The target is an AAA ATPase from the Terrabacteria group.

Target sequence: MIISEVSQGQKAPYSVSGTVLTVGTVAIDLQERQQSVQNVVNVCLDNQLQTMAEGLGAWYVATIVIPPRQRQLTPTGELDEDENEIMTEIGLPLDTNRVELRLWGLPQAYNQESIPEESNEEVSE

Starting minibinder sequence: GDDDDDDEEFEELIEQLLQYLKQEFEILKELGEDPEEVEANFQELKAEVRSAYYRKDYKQLKEMKKAFEKILEDLKKKLQ

A model of the two together, with the target as the first chain:
């Protein structure tokens, strides 16, 4: 997988298991999403800057660039009238090494420390 | 109706979208976000708006407008 860190700051965690890419809490089956043309999938934070979801949102977390499906001529296993192999074009499995993951830094509001000190301070007083 | 009339509505739509992005940018900075990080993130949003505009994708721009209006409404509540 091609990793591009576009900006500074902490990035969302990510992992790949088989053909499934997980960015934060968002899981995307890259092979299922692959098309005959390039497919771009965006992951954004919601309007509270707290929850990640696929699609447009208030802050870009990641952009996933899935390359077009590759195709290969493959014998059908049958012969024509001249006993030549009949060929067909089939799609190849996704090569996840060709997928680009672009990452932006998370906003301070997302990484802003939850401050239990305010709760403790209130109790101390 | 007339294609010229549709073009005028289209131009107003892109102007509104760019103004919404400017407002969102300023609100995020007021909320304490680093201006450089906000700008880096906003370049992607601007690129998507401009791409839809150049492709004359009116449906995409209208969907973006609805999304940005909601984003602005919700972010303004955070300033209160």
């Amino acid at each position: 997988m091609i990793i591009s860190e576009v900006s500074q700051g902490q990035k969302a965690p990510y992992s790949v298991s088989g053909t499934v890419l997980t960015v934060g809490t968002v899981a995307i089956d890259l092979q299922e999403r692959q098309q005959s043309v390039q497919n771009v999938v965006n992951v954004c934070l919601d309007n509270q800057l707290q929850t990640m979801a696929e699609g447009l949102g208030a802050w870009y977390v990641a952009t996933i660039v899935i390359p077009p499906r590759q195709r290969q001529l493959t014998p059908t296993g049958e012969l024509d009238e001249d006993e030549n192999e009949i060929m067909t074009e089939i799609g190849l499995p996704l090569d996840t090494n060709r997928v680009e993951l672009r990452l932006w830094g998370l906003p301070q509001a997302y990484n802003q420390e939850s401050i239990p000190e305010e709760s403790n301070e209130e109790v101390s007083e | 109706g007339d294609d010229d009339d549709d073009d005028e509505e289209f131009e107003e739509l892109i102007e509104q979208l760019l103004q919404y992005l400017k407002q969102e940018f300023e609100i995020l900075k007021e909320l304490g976000e680093d201006p450089e990080e906000v700008e880096a993130n906003f370049q992607e949003l601007k690129a998507e708006v401009r791409s839809a505009y150049y492709r004359k994708d009116y449906k995409q721009l209208k969907e973006m407008k609805k999304a940005f209006e909601k984003i602005l409404e919700d972010l303004k509540k955070k300033l209160q």

All structures and binding effects here are computer predictions, not measurements.

Say we engineer p.Asn41Gln into the binder: is the prediction a gain, a loss or no real change in binding? A gain. In the binder's second helix, Asn41 rests against the target's Trp59 and Tyr60 and hydrogen-bonds to the Tyr60 backbone. Glutamine, one carbon longer, keeps all this and also reaches the target's Trp104. That reach seems to outweigh a lost hydrogen bond from binder Glu37 to the target's Gln8 backbone. This design becomes the running best.

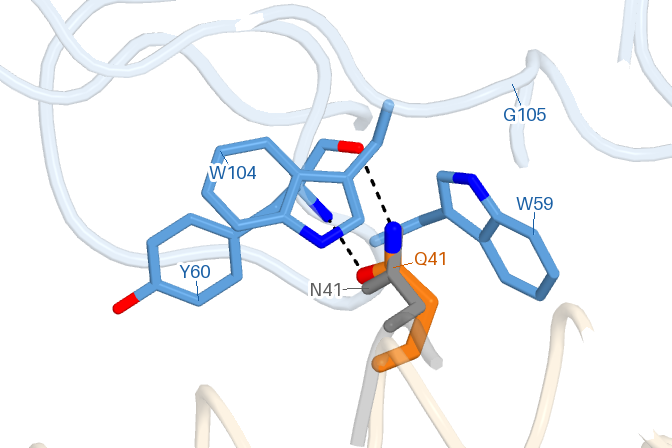
p.Asn41Gln beside Trp59, Tyr60 and Trp104, with the old side chain gray, the new one orange and target residues blue. Each close-up shows one of several predicted models, with close polar atoms joined by dashes; the description keeps to bonds found in a majority of the models.

Assuming a design with p.Glu33Lys and p.Glu37Asp were built, would it beat the running best at binding? Probably not; it is predicted to fall far short. Binder Glu33, in a loop, lies against the target's Trp59, Pro107 and Gln108 and hydrogen-bonds to the backbone of Gln108 and Ala109. Binder Glu37, in the second helix, bonds to the target's Ser7. With one charge reversed and the other side chain shortened, no reliable bound arrangement emerges, and either substitution could be responsible.

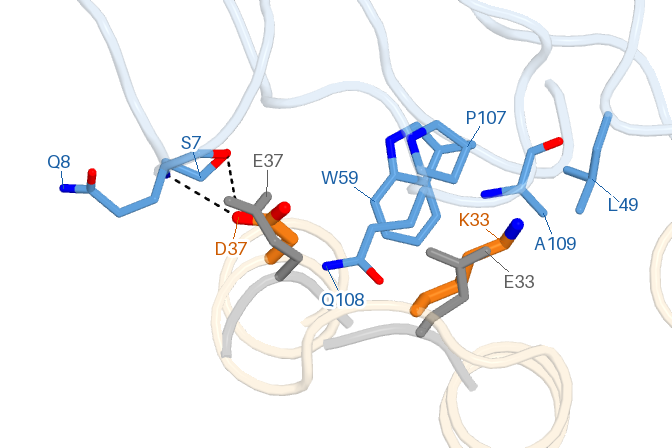
p.Glu33Lys and p.Glu37Asp near the target's Ser7, Trp59, Pro107, Gln108 and Ala109.

What would you expect p.Val38Gln to do to binding strength, if anything? Probably weaken it greatly. Both side chains at this second-helix position touch the target's Trp59. Elsewhere, binder Glu48 gains a hydrogen bond to target Asn42, and binder Lys78 leaves target Gln48. These shifts hardly explain so large a drop, but a compact, nonpolar valine may suit the tryptophan ring better than a flexible amide.

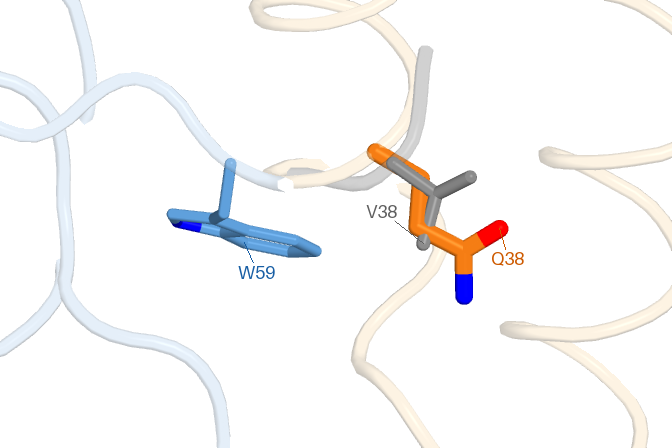
p.Val38Gln beside the target's Trp59.

Does predicted binding rise after p.Glu44Gly and p.Lys78Met? No, it stays about flat. Glu44, in the binder's second helix, leans on the target's Tyr60 and Trp104, whereas glycine only grazes Trp104. In the third helix, Met78 merely brushes the target's Asn47 and Gln48, where lysine sat against Gln48. Neither original contact appears essential. The running best still carries only p.Asn41Gln.

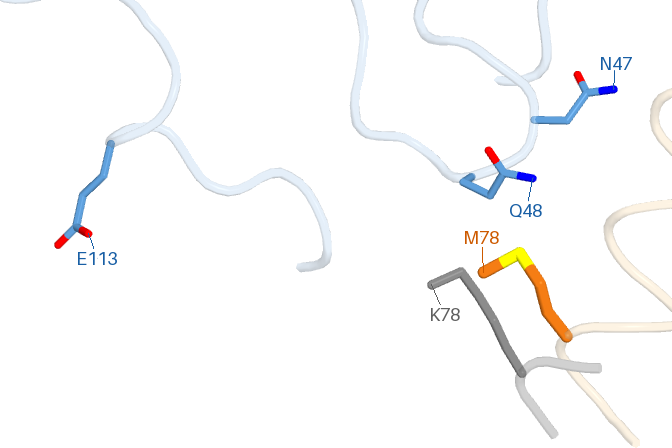
p.Lys78Met near the target's Asn47 and Gln48.

Say we introduce p.Glu37Trp and p.Lys70Phe: should we expect a gain, a loss or no real change? A large loss, with no dependable model of the complex. Binder Glu37 bonds to the target's Ser7 and fits against Trp59 and Gly105, while Lys70, in the third helix, scarcely meets target Asn47. A bulky ring in the closely engaged position 37 is the likelier culprit, though the pair cannot be separated.

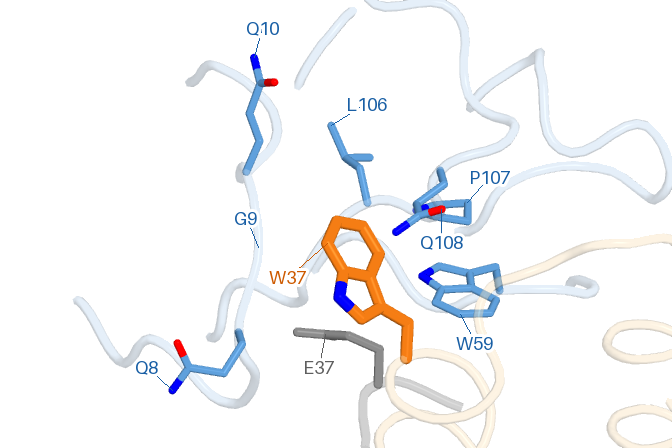
p.Glu37Trp near the target's Gln8, Gly9, Trp59 and Leu106.

Would a design with p.Asp74Asn and p.Lys78Ile bind better than the running best? Probably not; it is expected to do far worse. In the binder's third helix, Asp74 hydrogen-bonds to the target's Asn47. Asn74 bonds instead to that residue's backbone and to target Gln48, which Ile78 touches as lysine did. The contacts do not account for the drop. Losing aspartate's charge, or placing a branched hydrophobe at this polar patch, may contribute.

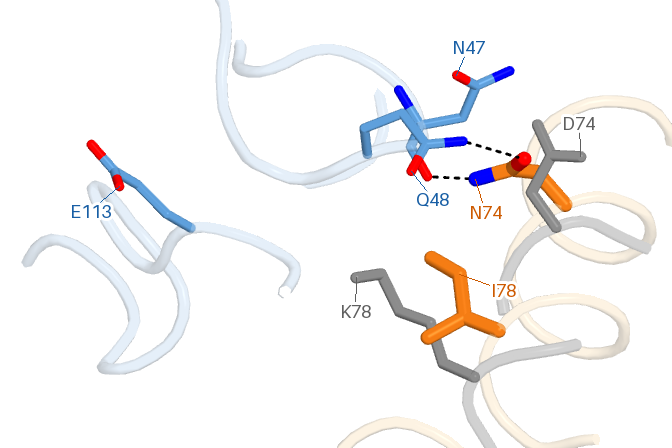
p.Asp74Asn and p.Lys78Ile beside the target's Asn47 and Gln48.

What do you expect p.Glu33Arg to do to binding? Probably weaken it sharply. Arginine gives up glutamate's hold on the target loop from Pro107 to Ala109, staying on Trp59 and bonding to the Tyr60 backbone instead. The binder shifts, and despite some new contacts, its Glu37, Val38 and Gln41 all leave Trp59. Glutamate can accept hydrogen bonds from backbone NH groups, as arginine and lysine side chains cannot, so it probably anchors the binder here.

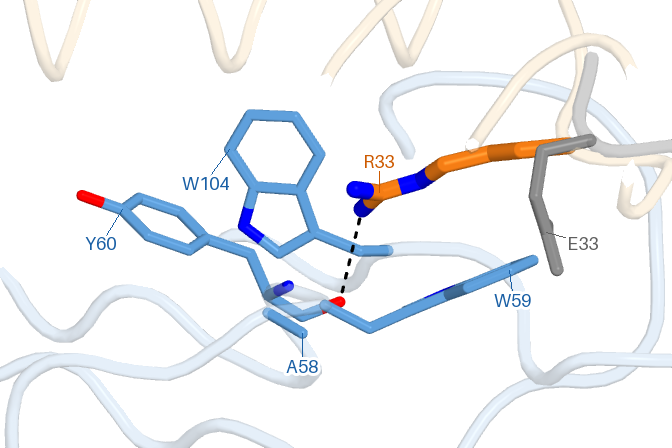
p.Glu33Arg near the target's Trp59 and Tyr60, with the old binder laid onto the new pose.

Does binding rise in the model after p.Glu44Phe and p.Ile71Asn? No, it falls. Binder Phe44 meets the target's Tyr60 and Trp104, just as glutamate does. In the third helix, Asn71 keeps isoleucine's neighbors, target Asn47 and Ala58. Unchanged partners leave the cause open: asparagine may give poorer nonpolar cover, or phenylalanine may crowd the target's rings.

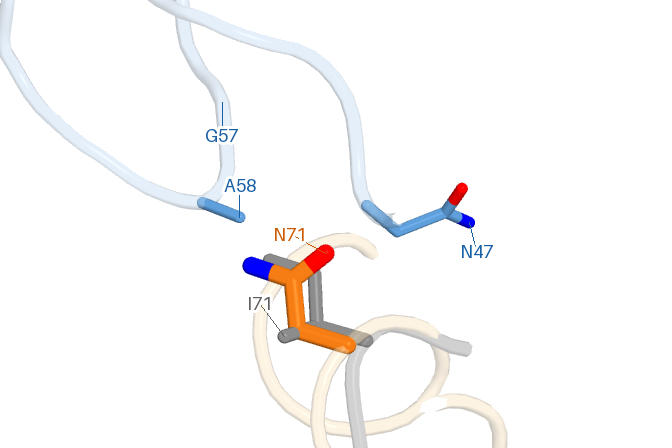
p.Ile71Asn beside the target's Asn47, Gly57 and Ala58.

Say we build in p.Glu37Asp and p.Gln41Trp: is a gain, a loss or no real change predicted? A large loss. The shorter binder Asp37 still touches the target's Trp59 but misses Ser7 and Gly105. Binder Trp41 meets the target's Tyr60 and Trp104, yet loses Trp59 and the hydrogen bond to the Tyr60 backbone. Binder Glu44 also leaves Tyr60. Both substitutions remove polar links, so both may contribute.

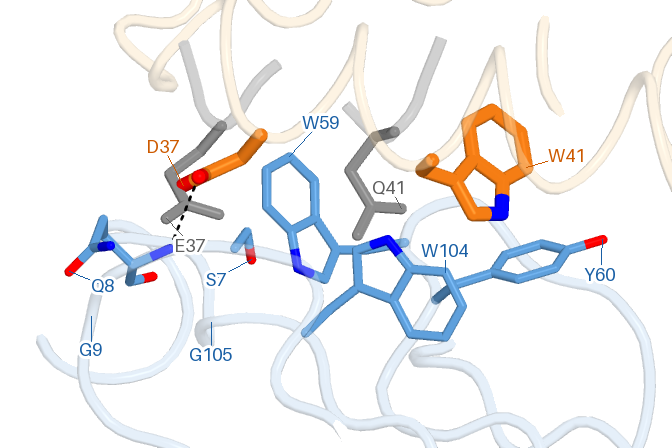
p.Glu37Asp and p.Gln41Trp near the target's Ser7, Trp59, Tyr60 and Trp104.

Assuming we made p.Glu37Gln with p.Ala67Val, would it beat the running best in predicted binding? Most likely, yes. Binder Gln37 stays on the target's Trp59 and trades the Ser7 bond for hydrogen bonds to the backbone of Gln8, Gly105 and Leu106. Its amide has glutamate's length but can donate as well as accept. In the third helix, Val67 settles against target Leu56, which alanine only skims. Either could supply the gain, and both join p.Asn41Gln in the running best.

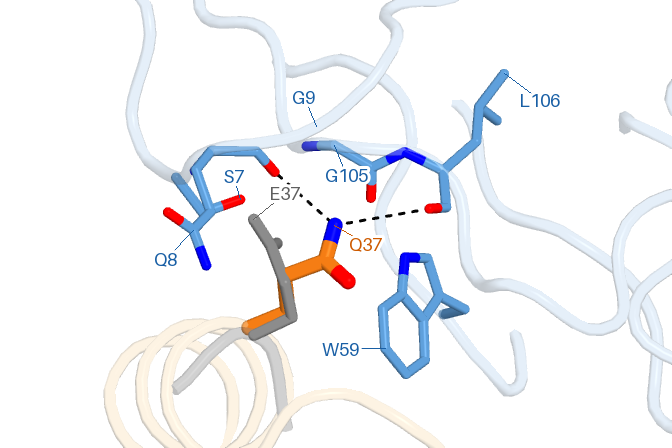
p.Glu37Gln among the target's Ser7, Gln8, Trp59, Gly105 and Leu106.

What would you expect from p.Glu63Arg and p.Lys78Met, if anything? Probably no real change in binding. Position 63, in the binder's third helix, makes no lasting contact with the target whichever charge it carries. Met78 again loosens the contact with target Gln48, suggesting that lysine adds little there. Neither substitution is kept.

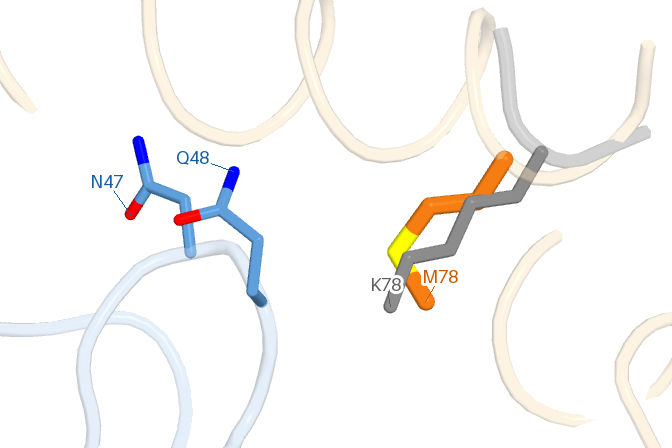
p.Lys78Met beside the target's Asn47 and Gln48.

Does computed binding rise after p.Leu45Arg and p.Glu48Asp? No, it stays about level. In the binder's second helix, Arg45 keeps leucine's contact with the target's Tyr60 and adds hydrogen bonds to the backbone of Gly57 and Ala58. Binder Asp48 retains glutamate's hydrogen bond to Tyr60 but no longer rests against it. The new bonds bring no net benefit in this setting, and the running best stands.

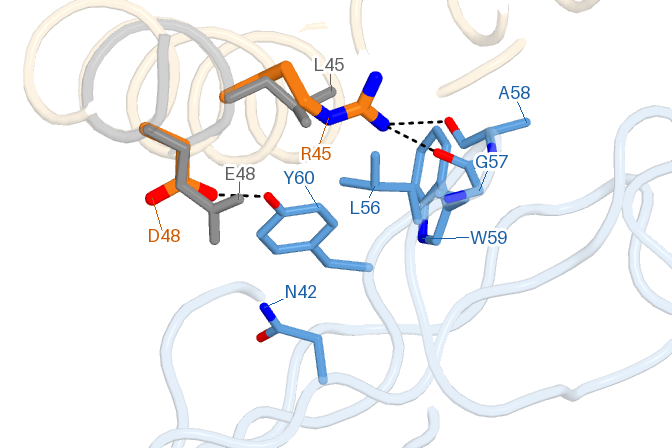
p.Leu45Arg and p.Glu48Asp near the target's Gly57, Ala58 and Tyr60.

Say we pair p.Glu48Asp with p.Lys76Arg: is the forecast a gain, a loss or no real change? No real change. Binder Asp48 again keeps only the hydrogen bond to the target's Tyr60, and binder Gln41 slips off Trp104. Neither side chain at position 76, in the third helix, steadily touches the target. Either acid seems adequate at position 48, and the pair is set aside.

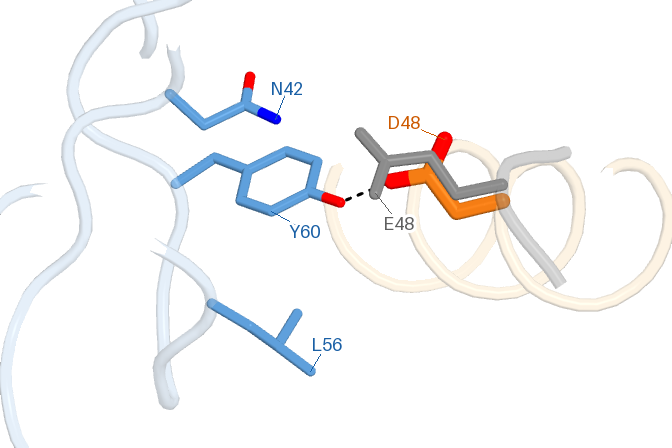
p.Glu48Asp near the target's Asn42, Leu56 and Tyr60.

Would a design with p.Gln43Glu and p.Phe68Tyr outbind the running best? Probably not; they are predicted to be even. Position 43, in the binder's second helix, has no regular target partner before or after. In the third helix, Tyr68 exchanges phenylalanine's nonpolar contact with target Leu56 for a hydrogen bond to the Gly57 backbone, apparently a fair trade. Neither is carried forward.

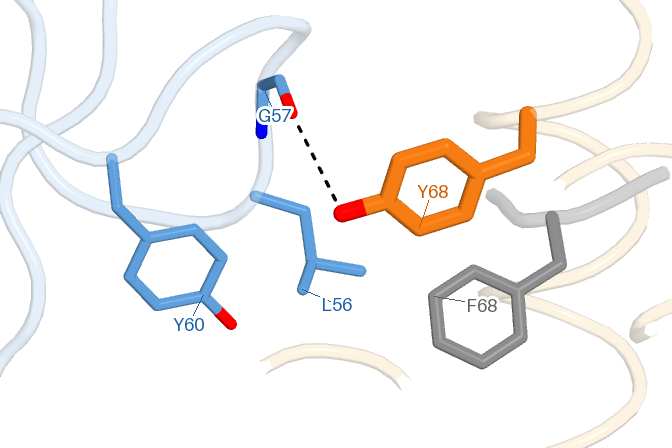
p.Phe68Tyr beside the target's Leu56 and Gly57.

What do you expect p.Glu44Gly alone to do to binding strength? Probably nothing. Removing this binder side chain gives up its contact with the target's Tyr60 and Trp104, leaving only a faint touch on Tyr60. The glutamate thus seems to add little overall, and the running best is unchanged.

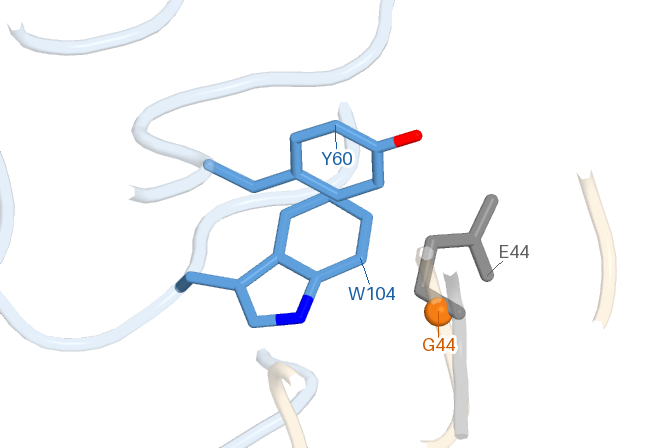
p.Glu44Gly near the target's Tyr60 and Trp104.

Does predicted binding rise after p.Glu44Gly together with p.Leu45Arg? Yes, it rises. Binder Gly44 now hydrogen-bonds through its backbone to the target's Tyr60. Binder Arg45 lies along Tyr60 and bonds to the backbone of Gly57 and Ala58, while binder Phe68 loses target Leu56. Glycine alone makes no difference, nor does arginine alongside Asp48, so the two may cooperate, perhaps because glycine lets the helix approach Tyr60 more closely. Both enter the running best.

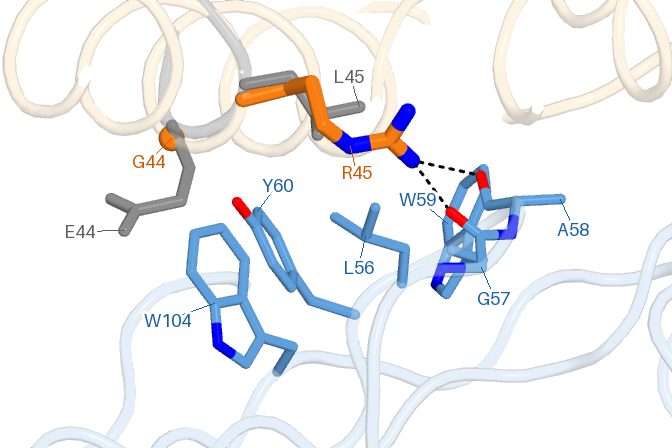
p.Glu44Gly and p.Leu45Arg near the target's Gly57, Ala58, Tyr60 and Trp104.

The best design overall carries p.Glu37Gln, p.Asn41Gln, p.Glu44Gly, p.Leu45Arg and p.Ala67Val. Its interface is modelled with confidence, and it is predicted to bind far better than the starting design.

Final sequence: GDDDDDDEEFEELIEQLLQYLKQEFEILKELGEDPEQVEAQFQGRKAEVRSAYYRKDYKQLKEMKKVFEKILEDLKKKLQ

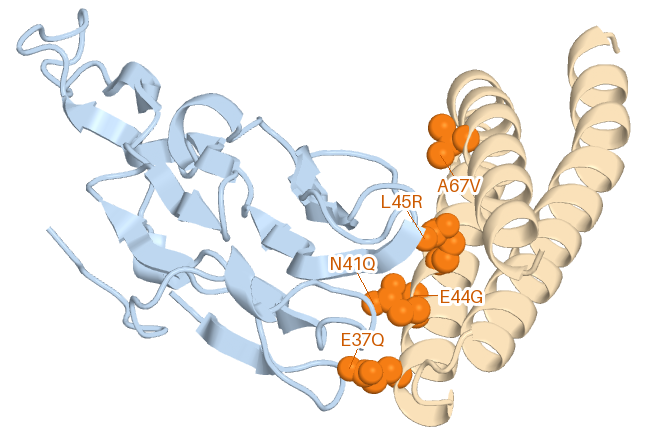
The whole final complex, with the target pale blue, the binder pale orange and side chains that differ from the start as orange spheres.

The predictions favor a binder that surrounds the target's Trp59 and Tyr60 and hydrogen-bonds to the nearby backbone. On the binder, that means glutamate at 33 to hold the Gln108–Ala109 loop, compact valine at 38 against Trp59, and glutamines at 37 and 41 for reach and hydrogen bonding. Around Tyr60, they favor glycine at 44 paired with arginine at 45, and either acid at 48. The best design's third helix offers nonpolar Val67 and Ile71 to the target's Leu56–Ala58 stretch and Asp74 to Asn47, though none of these is tested alone.

The clearest things to avoid are arginine at binder position 33 and glutamine at 38. Lysine at 33, aspartate or tryptophan at 37, tryptophan at 41, phenylalanine at 44 or 70, asparagine at 71 or 74 and isoleucine at 78 are also suspect, although each appears only in paired substitutions. The changes tried away from the interface, at 43, 63 and 76, bring no predicted benefit.